# Side-chain replacements in a minibinder for a VOC family protein

The only tryptophan in the target sequence sits in a loop at the binding site, near strands and loops bearing hydrophobic, polar and acidic side chains. The target is a VOC family protein, and the binder was a helical design of 85 residues.

Target: MLRFTMTMLLCVLGGCAAMPATQSATTVEAPEDSMQLGNFSVSLAVKDLDASRAFYEALGFRVFGGDARTYLIMQNETSTIGLFQDMFDRNILTFNPGWDRAANPLPTFEDARDLQRTLKDRGLTFSTEADESTTGPTSFILVDPDGNPILIDQHVPRPSGTRN

Starting binder: MDEEEVKKKYKEIFKKFKENFNEYYKNDKELKKEFDKFMNSKIGERMILRIIKNEDKDEDLERPVRIMTYMIISYAKMKIYKEKQ

Structure prediction before any mutation:
């Protein structure tokens, strides 16, 4: 019980089990240098936590953790969602470089500071930036064209053997 | 578990969260303010009490508490971002 509850609590904003199925657009094969953003989850801003819980339970999600008065983390076989009442006013997309879907460290991954450099070269603007002089956990925030925040949130240090 | 043992364990777990925060973030005053606000909130209190209530005597809490610390940091980062918008 505690082991599963604590794992699910750990998936709030910062990481959750990701679907093994493709999350890519349905257009073309990914480029040779495809970007590894890490484990994905979504945090939904909800108005009525009990009503939202019942809705996602009808879709086959089950509560894995949280605080029943304020937020719940729900999972099905492939996906994780967070339901947050009165904590945020927008939905939030989160990717965790360096974590798998169970928040276990990956042996190799693209460090968030390297992702940031690549995305800047692609012409994206950042709402917040990772400090590229550091080697520990870090994060940055993008906003998509529709105003949805995307948190790139690395909870592990830079992988060994990658360049500064 | 009696009240005094709960209070002792609460302080120990609270200290672990603060130590994890300080490893990389001790000099970030804005983030520390939001992190401490969460840790002293009713949500933070219930989180720690749930850890105590559900503790498996043979389980090491170091990894789960560290990951929870980063989740709270992520929450704090989004709160700060929202307040600046």
């Amino acid at each position: 019980m505690l082991r599963f509850t604590m794992t699910m609590l750990l998936c709030v904003l910062g990481g959750c089990a990701a679907m093994p199925a493709t999350q890519s657009a349905t257009t073309v094969e990914a480029p040779e240098d495809s970007m590894q953003l890490g484990n994905f989850s979504v945090s939904l801003a909800v108005k009525d936590l009990d009503a939202s819980r019942a809705f996602y339970e009808a879709l086959g999600f089950r509560v894995f953790g949280g605080d029943a008065r304020t937020y719940l983390i729900m999972q099905n076989e492939t996906s994780t969602i967070g339901l947050f009442q009165d904590m945020f006013d927008r939905n939030i997309l989160t990717f965790n470089p360096g974590w798998d879907r169970a928040a276990n460290p990956l042996p190799t991954f693209e460090d968030a500071r390297d992702l940031q450099r690549t995305l800047k070269d692609r012409g994206l603007t950042f709402s917040t930036e990772a400090d590229e002089s550091t080697t520990g956990p870090t994060s940055f925030i993008l906003v998509d064209p529709d105003g949805n925040p995307i948190l790139i949130d690395q909870h592990v240090p830079r992988p060994s053997g990658t360049r500064n | 578990m009696d009240e005094e043992e709960v209070k002792k364990k609460y302080k120990e777990i609270f200290k672990k969260f603060k130590e994890n925060f300080n490893e990389y973030y001790k000099n970030d005053k804005e983030l520390k303010k939001e992190f401490d606000k969460f840790m002293n909130s009713k949500i933070g209190e219930r989180m720690i009490l749930r850890i105590i209530k559900n503790e498996d005597k043979d389980e090491d809490l170091e990894r789960p508490v560290r990951i929870m610390t980063y989740m709270i940091i992520s929450y704090a980062k989004m709160k700060i971002y929202k307040e600046k918008q």

All structures and binding effects here were computed, not measured. Each step was compared with the reference, meaning the best design up to that point. Replaced residues always belong to the binder, and their contact partners to the target.

## Step 1: Tyr25Trp + Glu59Lys + Tyr81Phe

Tyr25 in helix 1 grazed the target's Pro137 and Thr138, loop residue Glu59 formed a salt bridge with Arg3, and Tyr81 in helix 4 lay against Ser127, Ile141 and Pro149. With these replacements in place, the target was predicted to be engaged worse than by the starting design.

The binder docked differently. Trp25 rested on Pro137, Lys59 only brushed Asp67, and Phe81 kept just Ser127. The charge reversal and reduced packing may both have contributed.

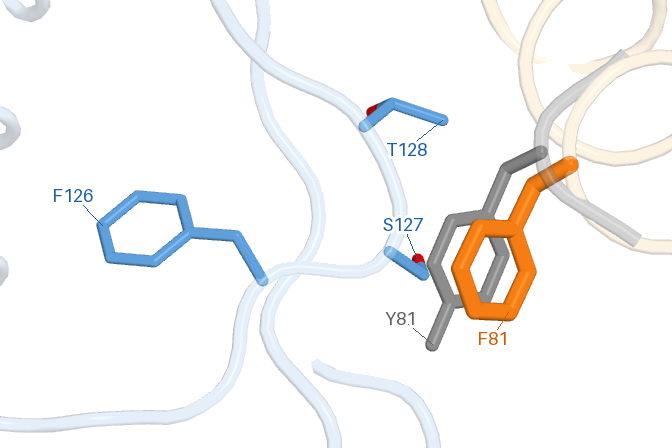
Tyr81Phe near the target's Phe126, Ser127 and Thr128, with the old binder overlaid on the new pose (old side chain gray, new orange, target blue). These views use one predicted model apiece and draw its polar contacts as dashes; some don't hold up in repeat predictions, and the text doesn't count them.

## Step 2: Tyr25Arg + Ile51Thr

Tyr25 lay at the edge of Pro137, and Ile51 in helix 3 lightly touched Leu2 and Met6. With this pair, predicted binding suffered.

Arg25 leaned on Pro137, Thr51 found no stable partner, and a shift in pose took the binder's Met71 off Val12. Losing hydrophobic surface was a possible cause.

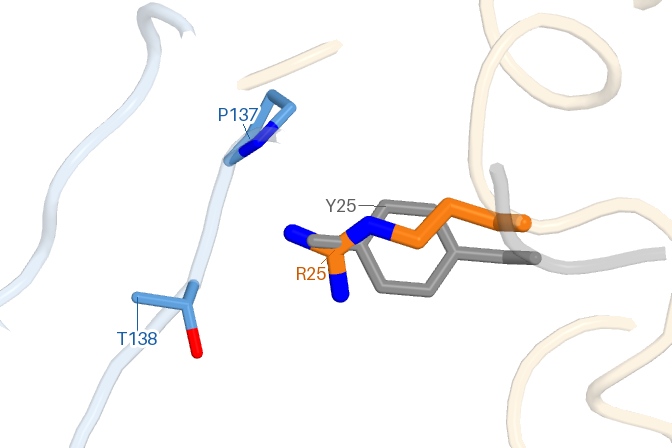
Tyr25Arg beside the target's Pro137 and Thr138.

## Step 3: Arg63Gln + Lys82Leu

In helix 4, Arg63 hydrogen-bonded to Asn104 and the Ala103 backbone, while Lys82 lay against Asp89. Owing to these replacements, the modelled complex strengthened, and it became the reference.

Gln63 had no lasting contact, but Leu82 settled against Phe88 and Arg90, and the binder's Tyr81 gained a hydrogen bond to Ser127. Leucine plausibly suited the aromatic ring and the aliphatic part of the arginine.

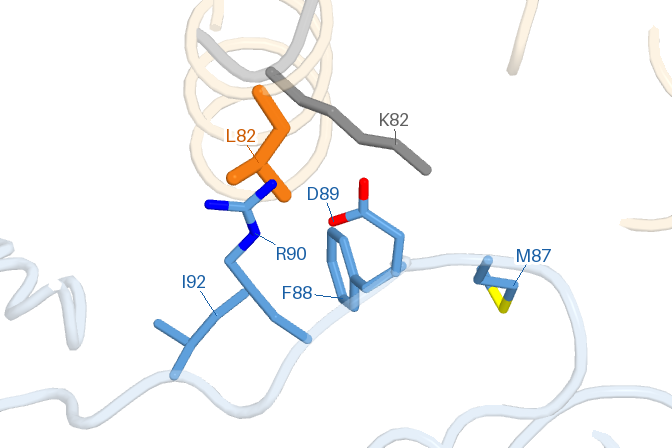
Lys82Leu among the target's Met87, Phe88, Asp89, Arg90 and Ile92.

## Step 4: Arg50Trp + Ile67Phe + Ser74Asp

In the new reference, Arg50 in helix 3 formed a salt bridge with the target's Asp67. In helix 4, Ile67 touched Trp99 and Ala103, and Ser74 hydrogen-bonded to Asp153 and His155. The variant was predicted to be the stronger binder and took over as reference.

The pose shifted. Trp50 covered the Val63–Gly65 strand, and Phe67 reached Phe64, Ile73, Ala102 and Ala103. Asp74 hydrogen-bonded to Asn96 and His155, while the binder's Tyr25 also bonded to His155. Broader aromatic packing and the new bonds probably outweighed the like charges of Asp74 and the target's Asp153.

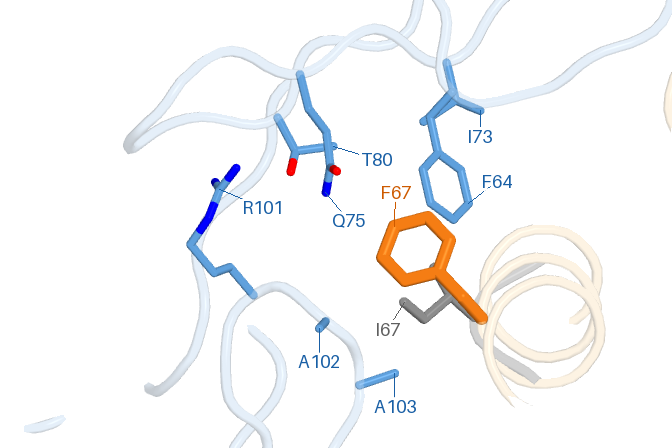
Ile67Phe near the target's Phe64, Ile73, Ala102 and Ala103, with the old binder overlaid on the new pose.

## Step 5: Gln63Arg + Phe67Ile + Asp74Ser

Gln63 by now bonded to Asn104 and the Ala102 backbone, Phe67 sat by Phe64 and Ile73, and Asp74 bridged Asn96 and His155. With the three starting residues back in place, modelled engagement of the target was far worse.

Arg63 and Ser74 recovered their original bonds, but Ile67 touched only Ala103, and the shifted pose pulled the binder's Tyr25 off Pro137 and His155. Retaining Trp50 was evidently not enough.

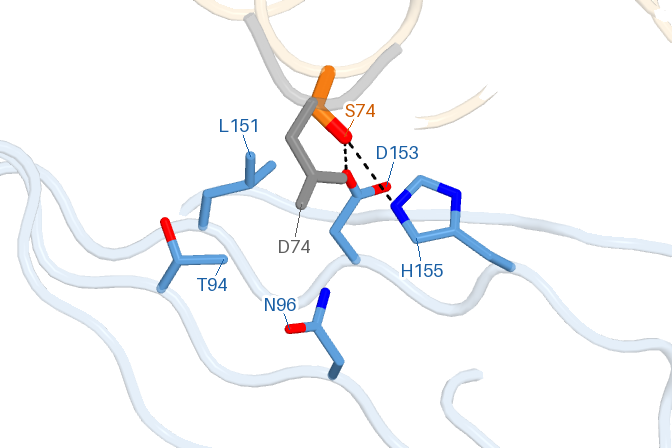
Asp74Ser by the target's Asn96, Leu151, Asp153 and His155.

## Step 6: Tyr25Ile + Phe67Tyr + Asp74Ser

Tyr25 and Asp74 both hydrogen-bonded to His155, and Phe67 lay between Phe64 and the loop at Ala103. With this combination, computed binding suffered severely.

No reliable pose emerged, so the new contacts could not be read. Removing both of those partners of His155 was one possible cause.

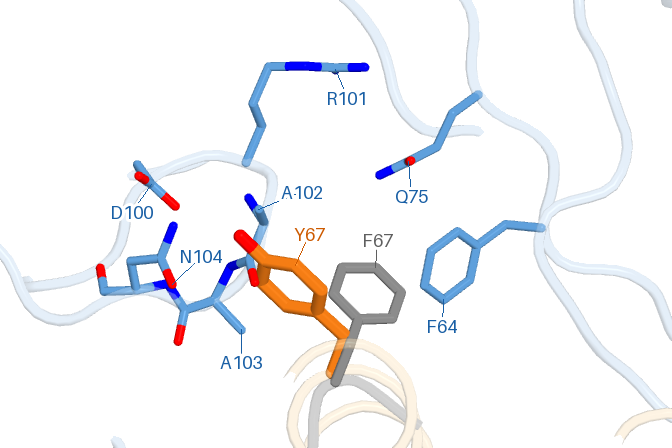
Phe67Tyr near the target's Phe64, Ala102 and Ala103, with the variant overlaid on the earlier pose.

## Step 7: Tyr70Phe + Leu82Glu

Tyr70 in helix 4 rested on Trp99 and His155, and Leu82 on Phe88 and Arg90. Owing to this pair, the predicted complex weakened.

Phe70 kept the same partners. Glu82 still touched Phe88 but lost Arg90 and lay close to Asp89, making charge repulsion the likelier explanation.

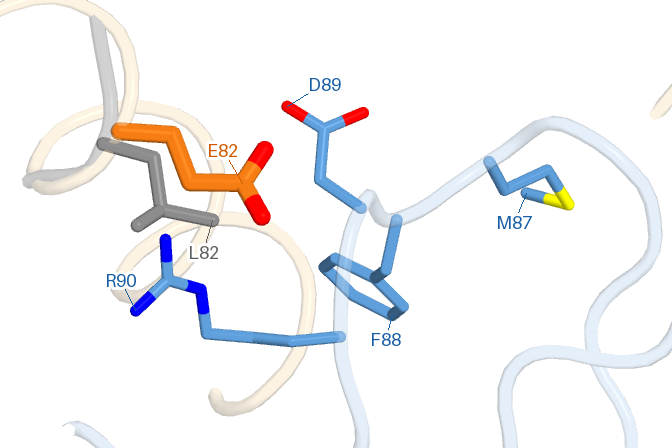
Leu82Glu beside the target's Phe88, Asp89 and Arg90.

## Step 8: Phe67Ile + Leu82Glu

Phe67 contacted Phe64, Ile73, Ala102 and Ala103, while Leu82 covered Phe88 and Arg90. Built from the same reference, this variant was the weaker binder in the prediction.

Ile67 fell short of Ile73, and Glu82 only skimmed the Met87–Asp89 loop. Both replacements seemed to thin the hydrophobic packing.

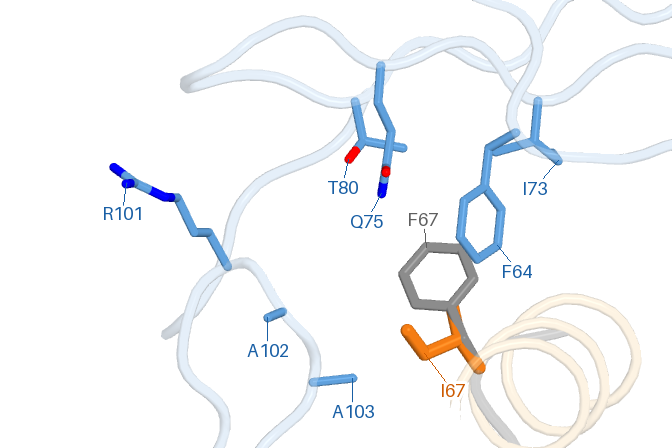
Phe67Ile among the target's Phe64, Ile73, Ala102 and Ala103.

## Step 9: Ile43Val + Lys77Tyr

Ile43 in helix 3 touched Asp67 and Tyr71, and Lys77 in helix 4 formed a salt bridge with Asp153. With both replacements in place, the target was expected to be held less well.

Val43 preserved its contacts, whereas Tyr77 lay against Ser139. The lost salt bridge probably mattered, since the lysine may also have offset the charge of the binder's Asp74.

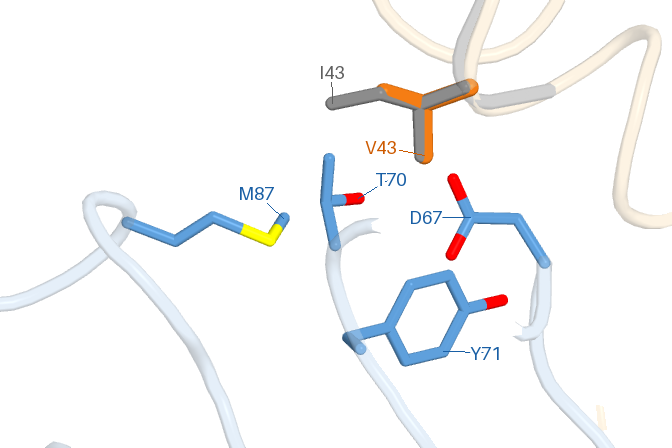
Ile43Val near the target's Asp67, Thr70, Tyr71 and Met87.

## Step 10: Tyr25Thr + Tyr70His + Asp74Met

All three old residues met His155, with Tyr25 also on Pro137, Tyr70 on Trp99 and Asp74 bonded to Asn96. Here predicted binding suffered badly.

His70 kept its partners, but Thr25 lost steady contact, and Met74 turned to Phe84, Phe88 and Leu151. That packing apparently could not make up for the hydrogen bonds lost at Asn96 and His155.

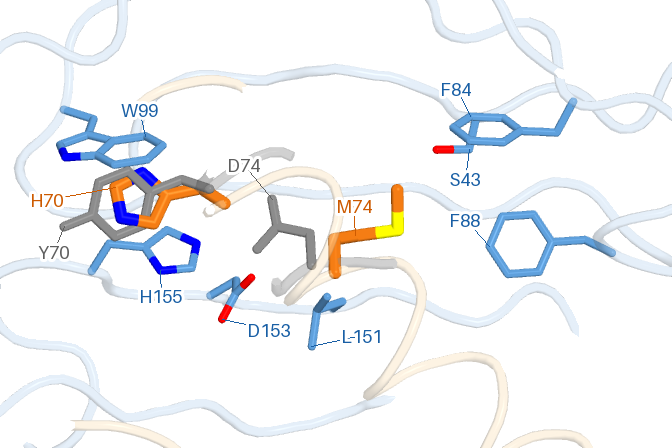
Asp74Met + Tyr70His near the target's Phe84, Phe88, Trp99, Leu151 and His155.

## Step 11: Gln63Arg + Phe67Tyr + Tyr70Asn

Gln63 bonded to Ala102 and Asn104, Phe67 reached from Ile73 to Ala102, and Tyr70 lay on Trp99 and His155. Owing to these replacements, the modelled complex weakened.

Arg63 held only Asn104, and Tyr67 only Phe64 and Ala103. Asn70 kept its neighbors and added a backbone hydrogen bond to His155. The extra polarity may have fitted poorly on this largely nonpolar patch.

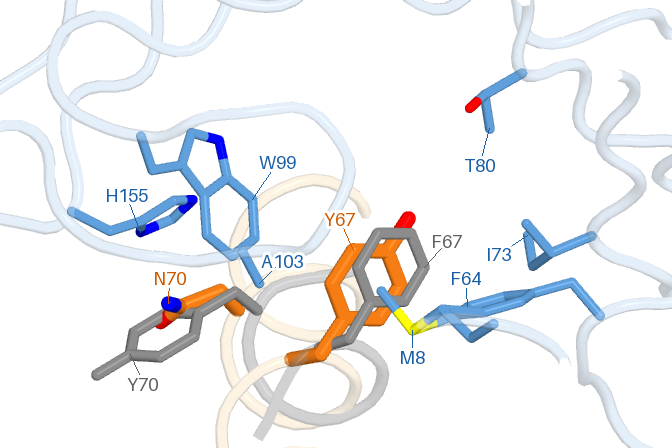
Phe67Tyr + Tyr70Asn near the target's Phe64, Ile73, Trp99, Ala103 and His155.

## Step 12: Lys57Ile + Asp58Tyr

Neither Lys57, at the end of helix 3, nor Asp58, in the following loop, made steady contact with the target. The variant was computed to be the stronger binder and became the reference.

Ile57 brushed Val63 and Phe64, while Tyr58 lay against Phe64 and hydrogen-bonded to its backbone. The gain probably came from extending the interface over that strand.

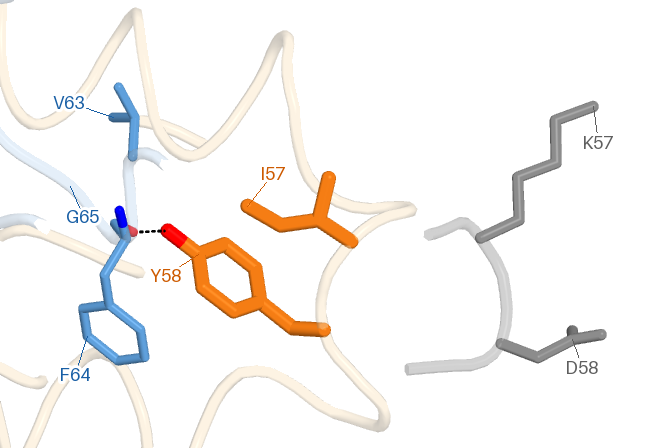
Asp58Tyr + Lys57Ile by the target's Val63, Phe64 and Gly65, with the old binder overlaid on the new pose.

## Step 13: Tyr25Val + Gln63Trp + Lys79Arg

Tyr25 held Pro137 and His155, Gln63 bonded to the Ala102 backbone, and Lys79 in helix 4 grazed Phe88. With this trio in place, predicted engagement was worse than for the reference.

Trp63 kept the bond and added packing on Phe64, and Arg79 bonded to the Met87 backbone. Val25 lost its hold, however, which may have outweighed those additions.

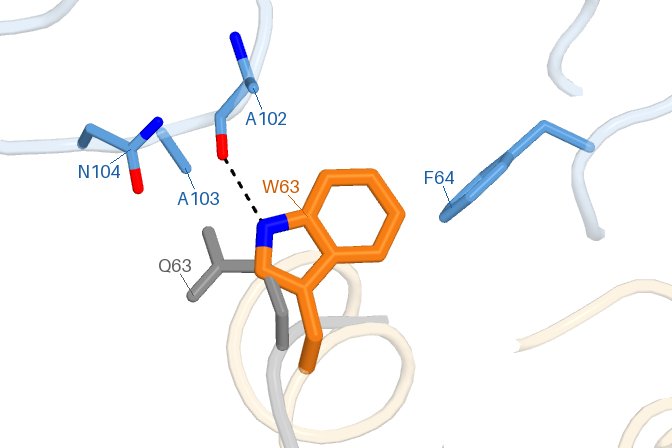
Gln63Trp near the target's Phe64, Ala102, Ala103 and Asn104.

## Step 14: Phe38Ile + Met68Lys

Phe38 in helix 2 touched the target's Tyr71, and Met68 in helix 4 nestled against Phe64, Gly65, Tyr71 and Ile73. With this pair, modelled binding suffered greatly.

The binder took a different pose, with Ile38 out of steady contact and Lys68 paired with Asp67. The hydrophobic patch probably could not accommodate a charge.

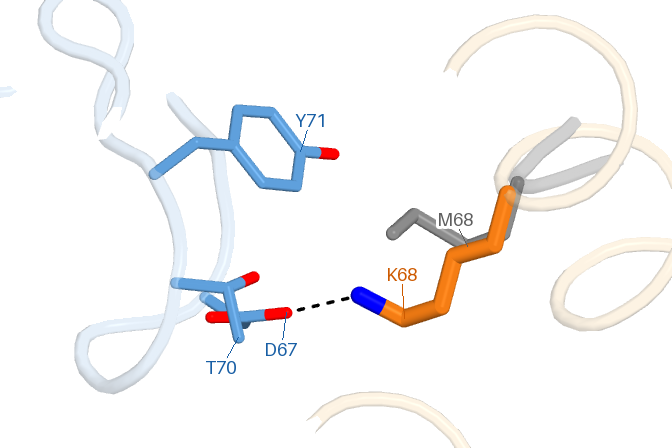
Met68Lys near the target's Asp67, Thr70 and Tyr71, with the old binder overlaid on the new pose.

## Step 15: Pro64Ala + Tyr70Phe

Pro64 in helix 4 touched the target's Phe64, and Tyr70 lay on Trp99 and His155. Owing to these replacements, the predicted complex strengthened, giving a new reference.

Both positions kept their partners, so the contacts did not explain the gain. Alanine may have steadied the helix. Phe70's presence here also pointed to Glu82 as the liability in step 7.

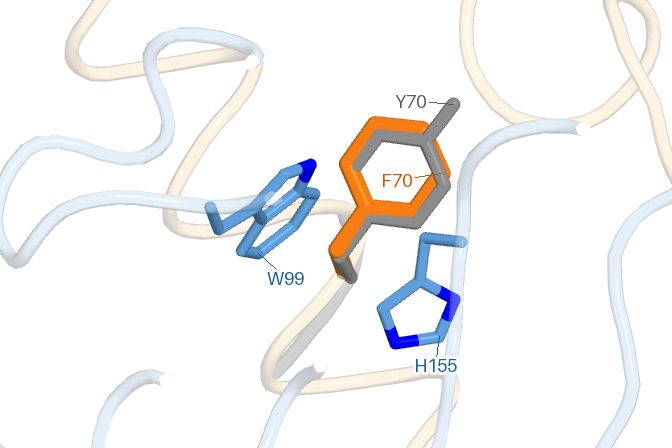
Tyr70Phe against the target's Trp99 and His155.

## Step 16: Met71Leu + Tyr75Phe + Met78Ile

Along helix 4, Met71 skimmed Ser41, Ile73 and Thr80, Tyr75 touched Met87 and Phe88, and Met78 reached Phe88, Ile92, Ile141, Pro149 and Leu151. The variant was predicted to be neither appreciably stronger nor weaker, and the reference stayed.

Leu71 settled on Ile73 and Phe75 on Ile73, Phe84 and Phe88, while Ile78 gave up Ile141 and Pro149. Gains and losses may have cancelled.

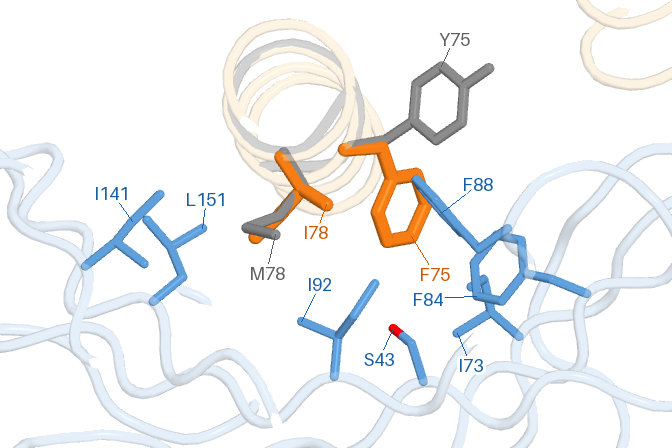
Met78Ile + Tyr75Phe among the target's Phe84, Phe88, Ile92, Ile141 and Leu151.

## Step 17: Met47Ala + Tyr75Phe

Met47 in helix 3 covered Gly66 and Asp67, and Tyr75 rested on Met87 and Phe88. With these two in place, the target was predicted to be engaged less well.

Ala47 only grazed Tyr71, Phe75 moved to Ile73 and Phe84, and the binder's Phe38 and Ile43 lost Tyr71 and Asp67, respectively. Since Phe75 had been tolerated in step 16, shortening Met47 was the likelier cause.

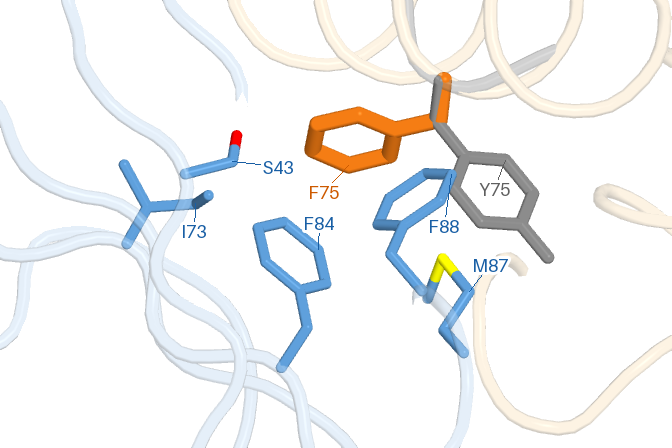
Tyr75Phe near the target's Ile73, Phe84, Met87 and Phe88.

## What the predictions favor for this target

The best design came from step 15 and carried Arg50Trp + Lys57Ile + Asp58Tyr + Arg63Gln + Pro64Ala + Ile67Phe + Tyr70Phe + Ser74Asp + Lys82Leu. It was predicted to bind far better than the start, with a confidently modelled interface.

Final binder: MDEEEVKKKYKEIFKKFKENFNEYYKNDKELKKEFDKFMNSKIGERMILWIIKNEDIYEDLEQAVRFMTFMIIDYAKMKIYLEKQ

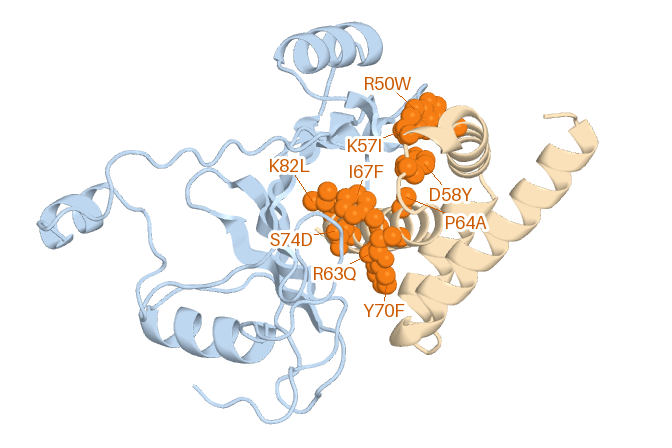
The final complex, with the target pale blue, the binder pale orange and the side chains changed from the start as orange spheres.

Because replacements came in groups, the preferences at single positions remain inferences. The predictions favored aromatic and hydrophobic cover around the target's Phe64, supplied by the binder's Trp50, Tyr58, Phe67 and Met68, with Ala64 and Gln63 alongside and Phe38 and Met47 on the flank. They also favored nonpolar packing around the target's Phe88, from Tyr75, Met78 and Leu82, and a ring at binder position 70 against Trp99.

The polar patch appeared to want specific partners: the binder's Asp74 for Asn96 and His155, Tyr25 for His155 and Pro137, and Lys77 for Asp153.

The predictions argued against glutamate at binder position 82 beside the target's Asp89, lysine at 68, isoleucine or tyrosine in place of Phe67, and alanine at 47. Every variant that gave up Tyr25, Asp74 or Lys77 was also predicted to bind worse.